An isoleucine on a strand of the target, a metallo-endopeptidase of the ImmA/IrrE family from an uncultured Cellulosilyticum sp., touches two helices of the starting 77-residue minibinder and offers a backbone hydrogen bond as well.

Target sequence: MKKEKQEVINLINKYNTANPFELCDLLGIHFKYTYLGSLNGYYRYSSGHHFIEINTTLDRAHQYAACAHELGHYILHQGQNSIFLNTTLLLPSKFEKQADTFALYLLLKYYDNSLENIPHRLLNIFKAENTTFHKG

Starting binder: MTLEEFLEKVVKELKENGVSDEIVREVAEYYEKIIKAIDEIKKRPEMRETYEILREAFKQQARRVVKELVEEERAAQ

Predicted structure:
Amino acid sequence: MKKEKQEVINLINKYNTANPFELCDLLGIHFKYTYLGSLNGYYRYSSGHHFIEINTTLDRAHQYAACAHELGHYILHQGQNSIFLNTTLLLPSKFEKQADTFALYLLLKYYDNSLENIPHRLLNIFKAENTTFHKG
Amino acid sequence: MTLEEFLEKVVKELKENGVSDEIVREVAEYYEKIIKAIDEIKKRPEMRETYEILREAFKQQARRVVKELVEEERAAQ
């Protein structure tokens, strides 16, 4: 099982929710909406505190996905500040791919496996992983 | 140093360490958009603190990406 999927399962079992905003609250993460231009959001660690800020300009589905992405950084890459861009461009980075993979699995749980509200960038990961399983 | 000058150094380091031109281009294109977004925040004086946070987070993330890609290149050799 992929590490990202296992961490999503562990989190849901511990807190009984897949809602990324509820998980932020339960984990003690300092969350707020703020204007960030064309950025989706960021995750920041400072002096023992964890912060997630999500762009006010995103629609609801993209806010859920951005929050899930940044929560992935909290779970998988704690203490490493990161910025997330709202674009179809992919940063060729393992850390960003891991955060996106975490977000995909969390949102699949939250939306009961419906793809309707999954942003296009995460759908590309879903397709690629199905292709990888076929090849491997 | 401007964010653009910082990105030029990132691109140079990737190339010098044998990272493929395609990957270098993808990193550059992604971070050019990040820099434009941060520069829009800079235009808002009331967002000075957010600007400084984003500027530092960009630099830290970019340094990790360089380290990651260089290590992957070395492992592939």
């Amino acid at each position: 099982m992929k590490k990202e999927k296992q961490e999503v399962i562990n989190l849901i079992n511990k807190y009984n929710t897949a809602n990324p905003f509820e998980l932020c609250d339960l984990l003690g993460i300092h969350f707020k909406y703020t204007y960030l231009g064309s950025l989706n959001g960021y995750y920041r660690y400072s002096s023992g505190h964890h912060f997630i800020e999500i762009n006010t300009t995103l629609d609801r589905a993209h806010q859920y996905a951005a929050c899930a992405h940044e929560l992935g950084h909290y779970i998988l890459h704690q203490g490493q500040n990161s910025i997330f861009l709202n674009t179809t461009l992919l940063l060729p980075s393992k850390f960003e791919k891991q955060a996106d993979t975490f977000a995909l699995y969390l949102l699949l749980k939250y939306y009961d496996n419906s793809l309707e509200n999954i942003p296009h960038r995460l759908l590309n990961i879903f397709k690629a992983e199905n292709t990888t399983f076929h090849k491997g | 140093m401007t964010l653009e000058e910082f990105l030029e150094k990132v691109v140079k380091e990737l190339k010098e360490n044998g990272v493929s031109d395609e990957i270098v281009r993808e990193v550059a294109e992604y971070y050019e958009k990040i820099i434009k977004a941060i520069d829009e925040i800079k235009k808002r004086p009331e967002m000075r603190e957010t600007y400084e946070i984003l500027r530092e987070a960009f630099k830290q993330q970019a340094r990790r990406v360089v380290k990651e890609l260089v290590e992957e290149e070395r492992a592939a050799q």

That isoleucine is target I83, and the binder faces it with helices 2 and 3. All structures and effects come from comparing computed predictions, and none is measured. Each mutant is made from the template, the best design so far, and replaces it only if predicted affinity is higher.

## Mutant 1: I38E

I38E makes predicted affinity much lower. In helix 2, I38 only grazes target I83, yet with glutamate the binder finds no reliable placement. A charge this close to the nonpolar interface may disturb binding or the binder's own packing.

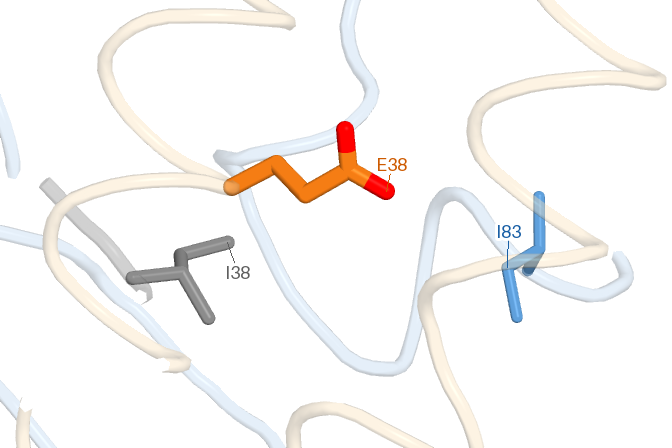
The I38E site with target I83, showing the old side chain in gray, the new one in orange and the target's residue in blue. Throughout, dashed lines are the polar contacts of just the one model drawn; the discussion ignores those that don't recur across predictions.

## Mutant 2: I34D

Predicted affinity is far lower with I34D. Aspartate still reaches target I83 and L85 from helix 2, as isoleucine does, but binder L54 loses I83 and binder K33 loses L85. The likely cost is burying a carboxylate against side chains that cannot replace its water.

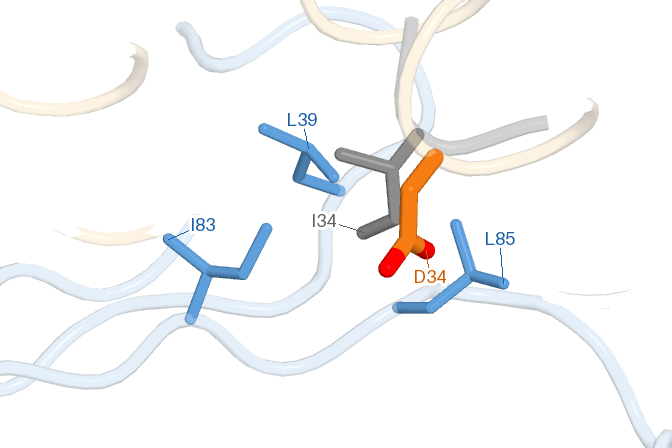
I34D with target L39, I83 and L85.

## Mutant 3: Q61K

Q61K, in helix 3, lowers predicted affinity sharply. Glutamine hydrogen-bonds to target E96 and the I83 backbone. Lysine keeps the backbone bond and forms a salt bridge with E96, while binder Y30 loses its bond to the target L85 backbone. The ion pair may not repay the cost of desolvating lysine.

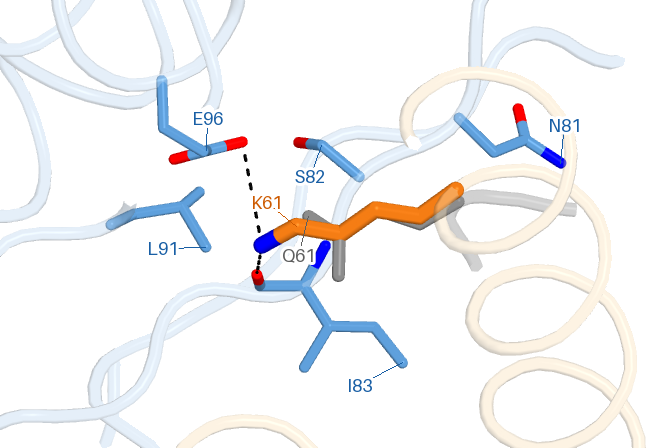
Q61K with target N81, S82, I83, L91 and E96.

## Mutant 4: A37P

With A37P, predicted affinity is lower. Both residues rest on target L39, so the contacts offer no explanation. Proline lacks an amide hydrogen and may distort helix 2 here.

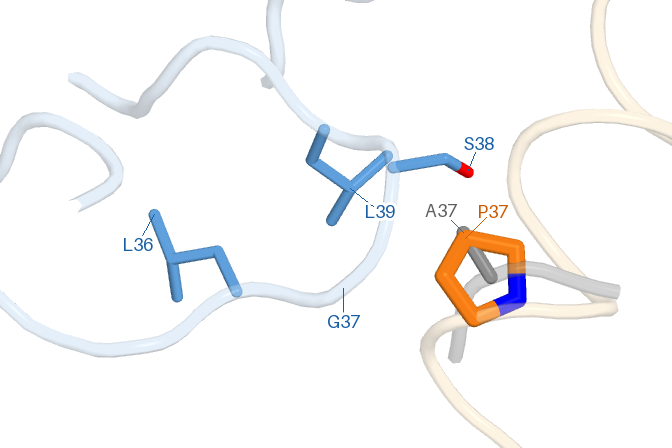
A37P beside target L36, G37, S38 and L39.

## Mutant 5: Y30L/I41F

The helix 2 pair Y30L/I41F has lower predicted affinity than the template. Y30 bonds to the target L85 backbone and lies against L85, T87, L89 and L91, of which leucine retains only the last two. F41 meets target Y35 and L36 just as I41 does. Binder E26 and V27 also leave target P92, but neither mutation can be blamed alone.

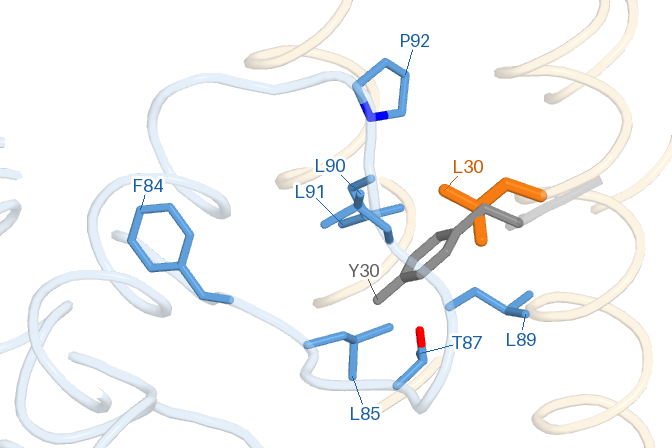
Y30L with target F84, L85, T87 and L89 through P92.

## Mutant 6: I53V

I53V leaves predicted affinity essentially unchanged, and the template stays. Valine covers the same target strand residues, Y42 and R44, suggesting that this helix 3 position can spare one carbon.

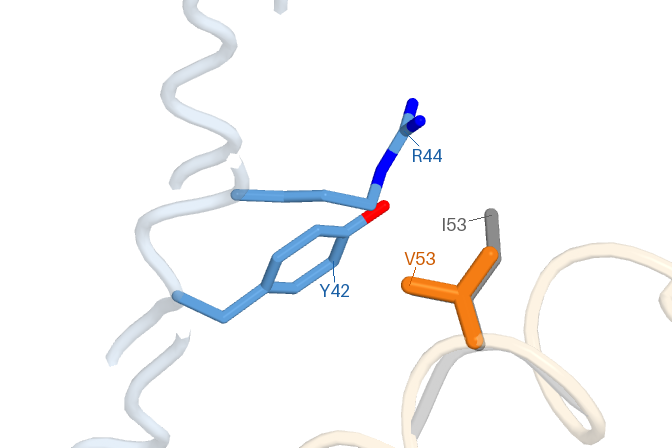
I53V with target Y42 and R44.

## Mutant 7: Y30L/E72M

Predicted affinity is lower for Y30L/E72M. Of tyrosine's partners, L30 keeps only target L91, and binder E26 again loses target P92. In helix 3, E72 brushes target K94, whereas methionine finds no stable partner. Y30L is common to two weaker predictions, which casts suspicion on it, although it is not tested alone.

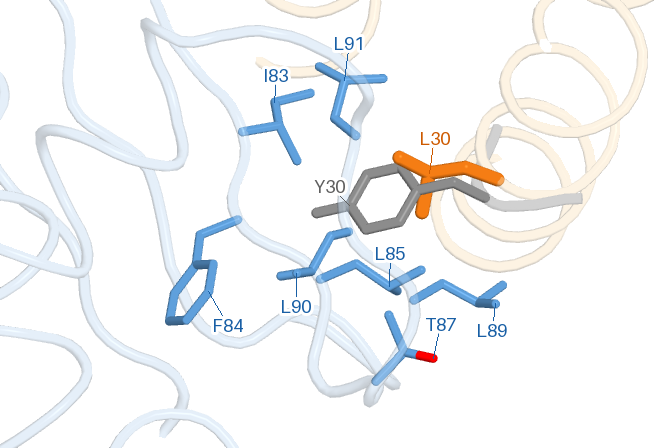
Y30L with target I83, F84, L85, T87, L89, L90 and L91.

## Mutant 8: E26Q/Q60W

E26Q/Q60W is about level with the template in predicted affinity and is not retained. In helix 2, Q26 sits on target P92 as glutamate does. In helix 3, tryptophan trades the Q60 hydrogen bond to target N81 for a glancing contact, and binder R64 loses its bond to the N81 backbone. These polar links seem dispensable.

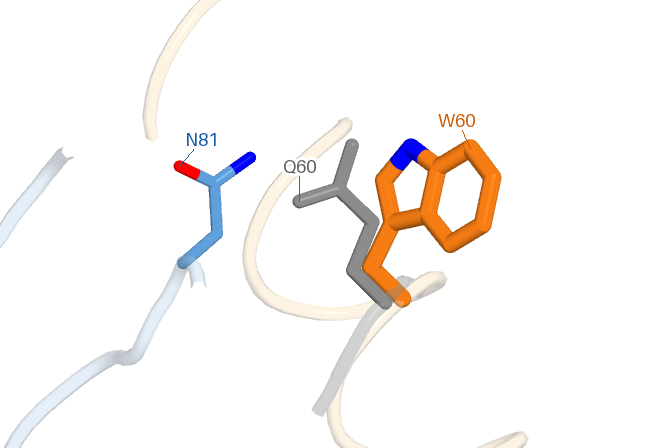
Q60W next to target N81.

## Mutant 9: A37H/I38Y

A37H/I38Y gives much lower predicted affinity. Histidine exchanges alanine's contact with target L39 for S38 and L85, hydrogen-bonding to S38, while Y38 lies on L39 instead of skimming I83. Binder L54 and A57 both lose target I83. The two rings may wedge helix 3 away from the strand, though their effects cannot be separated.

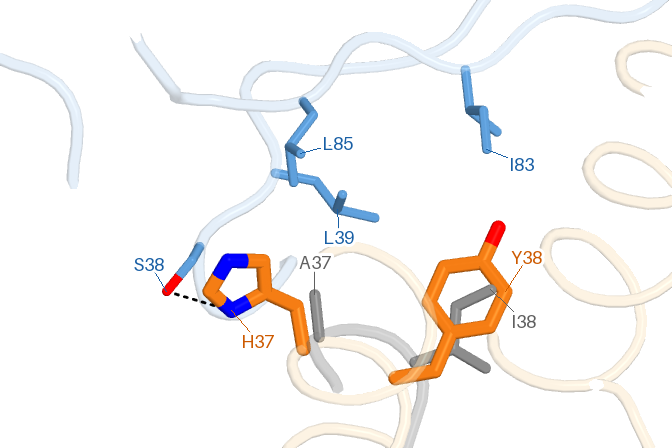
A37H/I38Y with target S38, L39, I83 and L85.

## Mutant 10: E26I/R64Q

Predicted affinity hardly moves with E26I/R64Q, so the template stands. I26 keeps target P92 and adds L89. In helix 3, R64 bonds to target Q80 and the N81 backbone, whereas glutamine drops both bonds and rests on F95. Either arginine's bonds contribute little or the new contacts offset their loss.

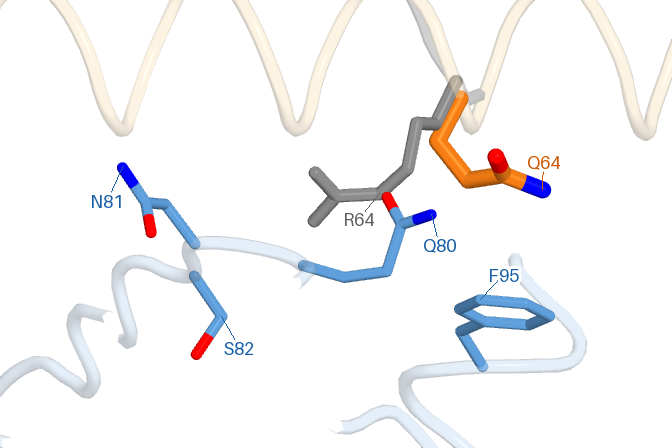
R64Q with target Q80, N81, S82 and F95.

## Mutant 11: E68L

A far lower predicted affinity follows E68L. From helix 3, glutamate lies against target S93 and K94 and hydrogen-bonds to S93 and the K94 backbone, at the start of a target helix. Leucine cannot accept these bonds and only just reaches S93. The carboxylate probably anchors this end of the interface by capping that helix.

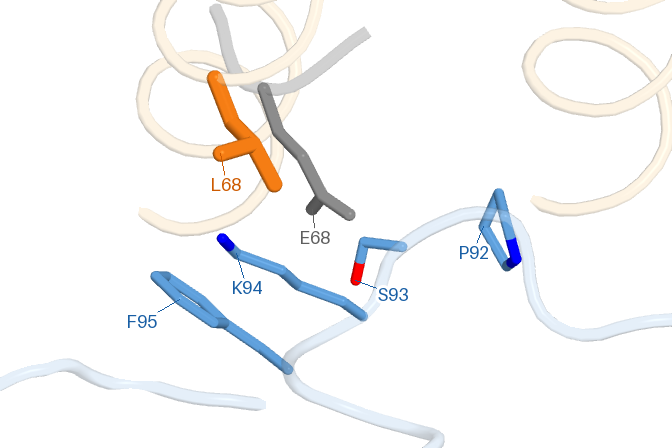
E68L with target P92, S93, K94 and F95.

## Mutant 12: Y30P

Y30P has roughly the template's predicted affinity and is not carried forward. Proline keeps target L89 and L91 but loses the L85 backbone bond, while binder I34 shifts from target I83 to L39 and T87. Loss of the tyrosine therefore cannot by itself explain the Y30L mutants, and the contacts leave the difference unresolved.

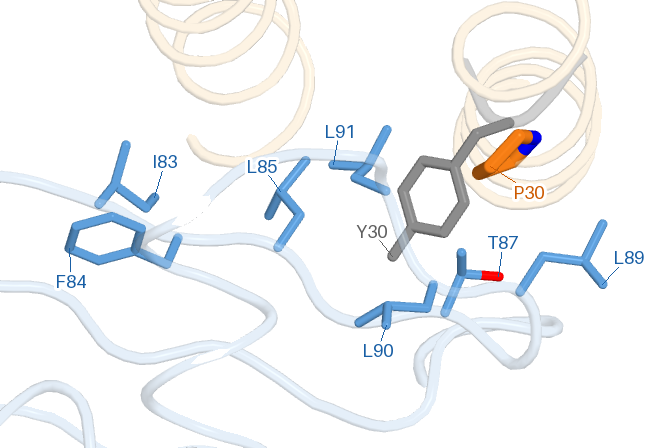
Y30P with target I83, F84, L85, T87, L89, L90 and L91.

## Mutant 13: I34R/I38R

For I34R/I38R, predicted affinity is much lower. Both isoleucines lie near target I83, with I34 also on L85, and the double-arginine binder has no dependable modelled position. Together with I34D and I38E, this suggests that the patch rejects charge of either sign.

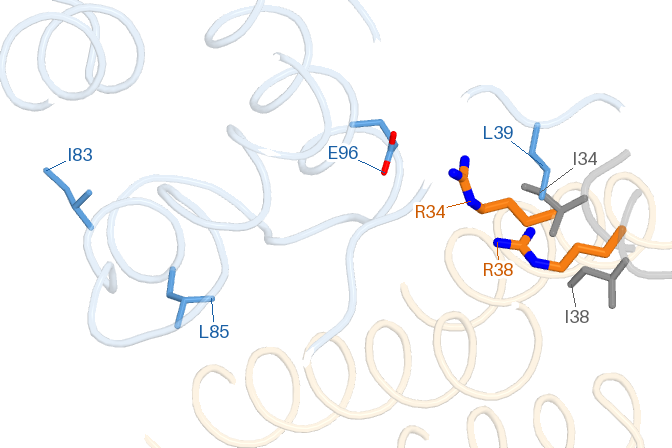
I34R/I38R with target L39, I83, L85 and E96.

## Mutant 14: R64F

R64F makes predicted affinity higher and becomes the template. Arginine's hydrogen bonds to target Q80 and N81 give way to a ring lying against Q80, N81, F84 and F95. Helix 2 also adjusts, with binder I34 moving from target I83 to L39 and T87. Broader nonpolar contact plausibly explains why phenylalanine helps where glutamine, alongside E26I, makes no difference.

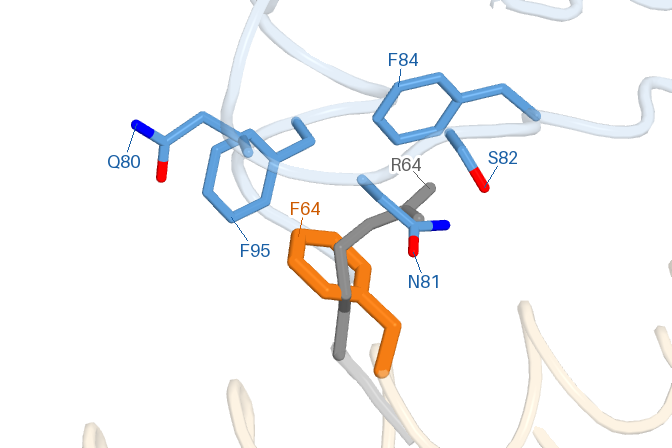
R64F with target Q80, N81, S82, F84 and F95.

## Mutant 15: I41L/A57D

Against the R64F template, I41L/A57D has far lower predicted affinity. L41 preserves the contacts with target Y35 and L36. In helix 3, A57 touches target I83 and L85, while aspartate keeps I83, bonds to N81 and forms a salt bridge with target R44. Binder Y30 loses its bond to the target L85 backbone. Burying charge beside I83 may outweigh the new polar links, but I41L could contribute.

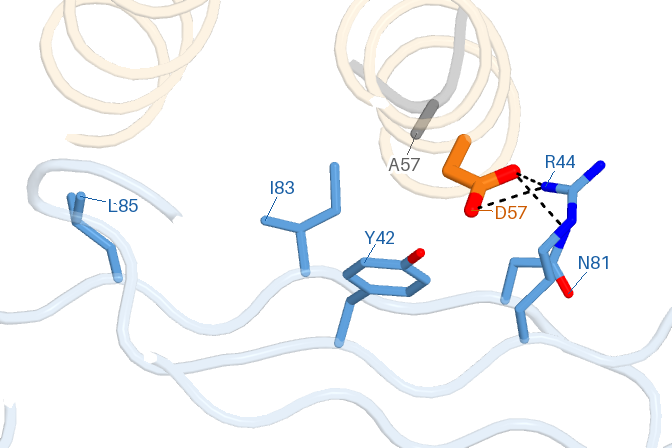
A57D with target Y42, R44, N81, I83 and L85.

## Mutant 16: M47Q/A57I

Predicted affinity is higher with M47Q/A57I, which becomes the template. In the loop between helices 2 and 3, Q47 keeps methionine's contact with target Y35 and adds a bond to its backbone. Where alanine meets target I83 and L85, I57 spans Y42, R44, N81, S82 and I83, apparently filling spare room over the strands. Binder Y30 gains a bond to the target I83 backbone. Either mutation, or both, may supply the gain.

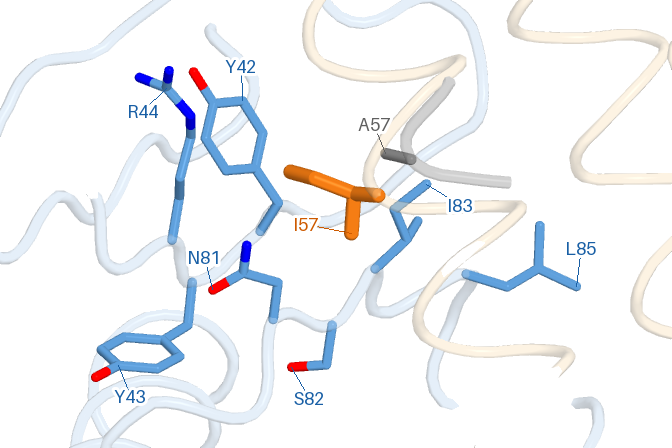
A57I with target Y42, Y43, R44, N81, S82, I83 and L85.

## What the target asks of a binder

The best design is M47Q/A57I/R64F, with a confidently modelled interface and much higher predicted affinity than the starting binder.

Final binder: MTLEEFLEKVVKELKENGVSDEIVREVAEYYEKIIKAIDEIKKRPEQRETYEILREIFKQQARFVVKELVEEERAAQ

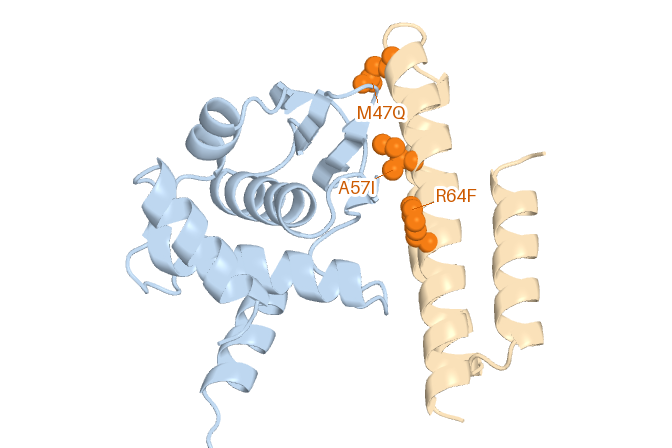
The final complex, with the target in pale blue, the binder in pale orange and side chains that differ from the start as orange spheres.

The predictions favor a nonpolar center over target L39, I83 and L85, formed by binder I34, a small A37, L54 and neighboring I38. They favor I57 on the target strands together with Q47 at target Y35. Phenylalanine is preferred at binder position 64, although in the final model it retains only target Q80, leaving the role of its aromatic neighbors uncertain.

The polar residues to keep are binder Q61, for target E96 and the I83 backbone, and binder E68, for target S93 and the K94 backbone. Binder Y30 covers the target loop at L85 and L89 to L91, though proline is tolerated there. Binder positions 26, 53 and 60 appear permissive.

The predictions disfavor charge at binder positions 34 and 38 and probably 57, lysine at 61, leucine at 68, proline at 37, paired rings at 37 and 38, and possibly leucine at 30. Both mutants that add a salt bridge have much lower predicted affinity, so a new ion pair is not in itself a reason to keep a mutation.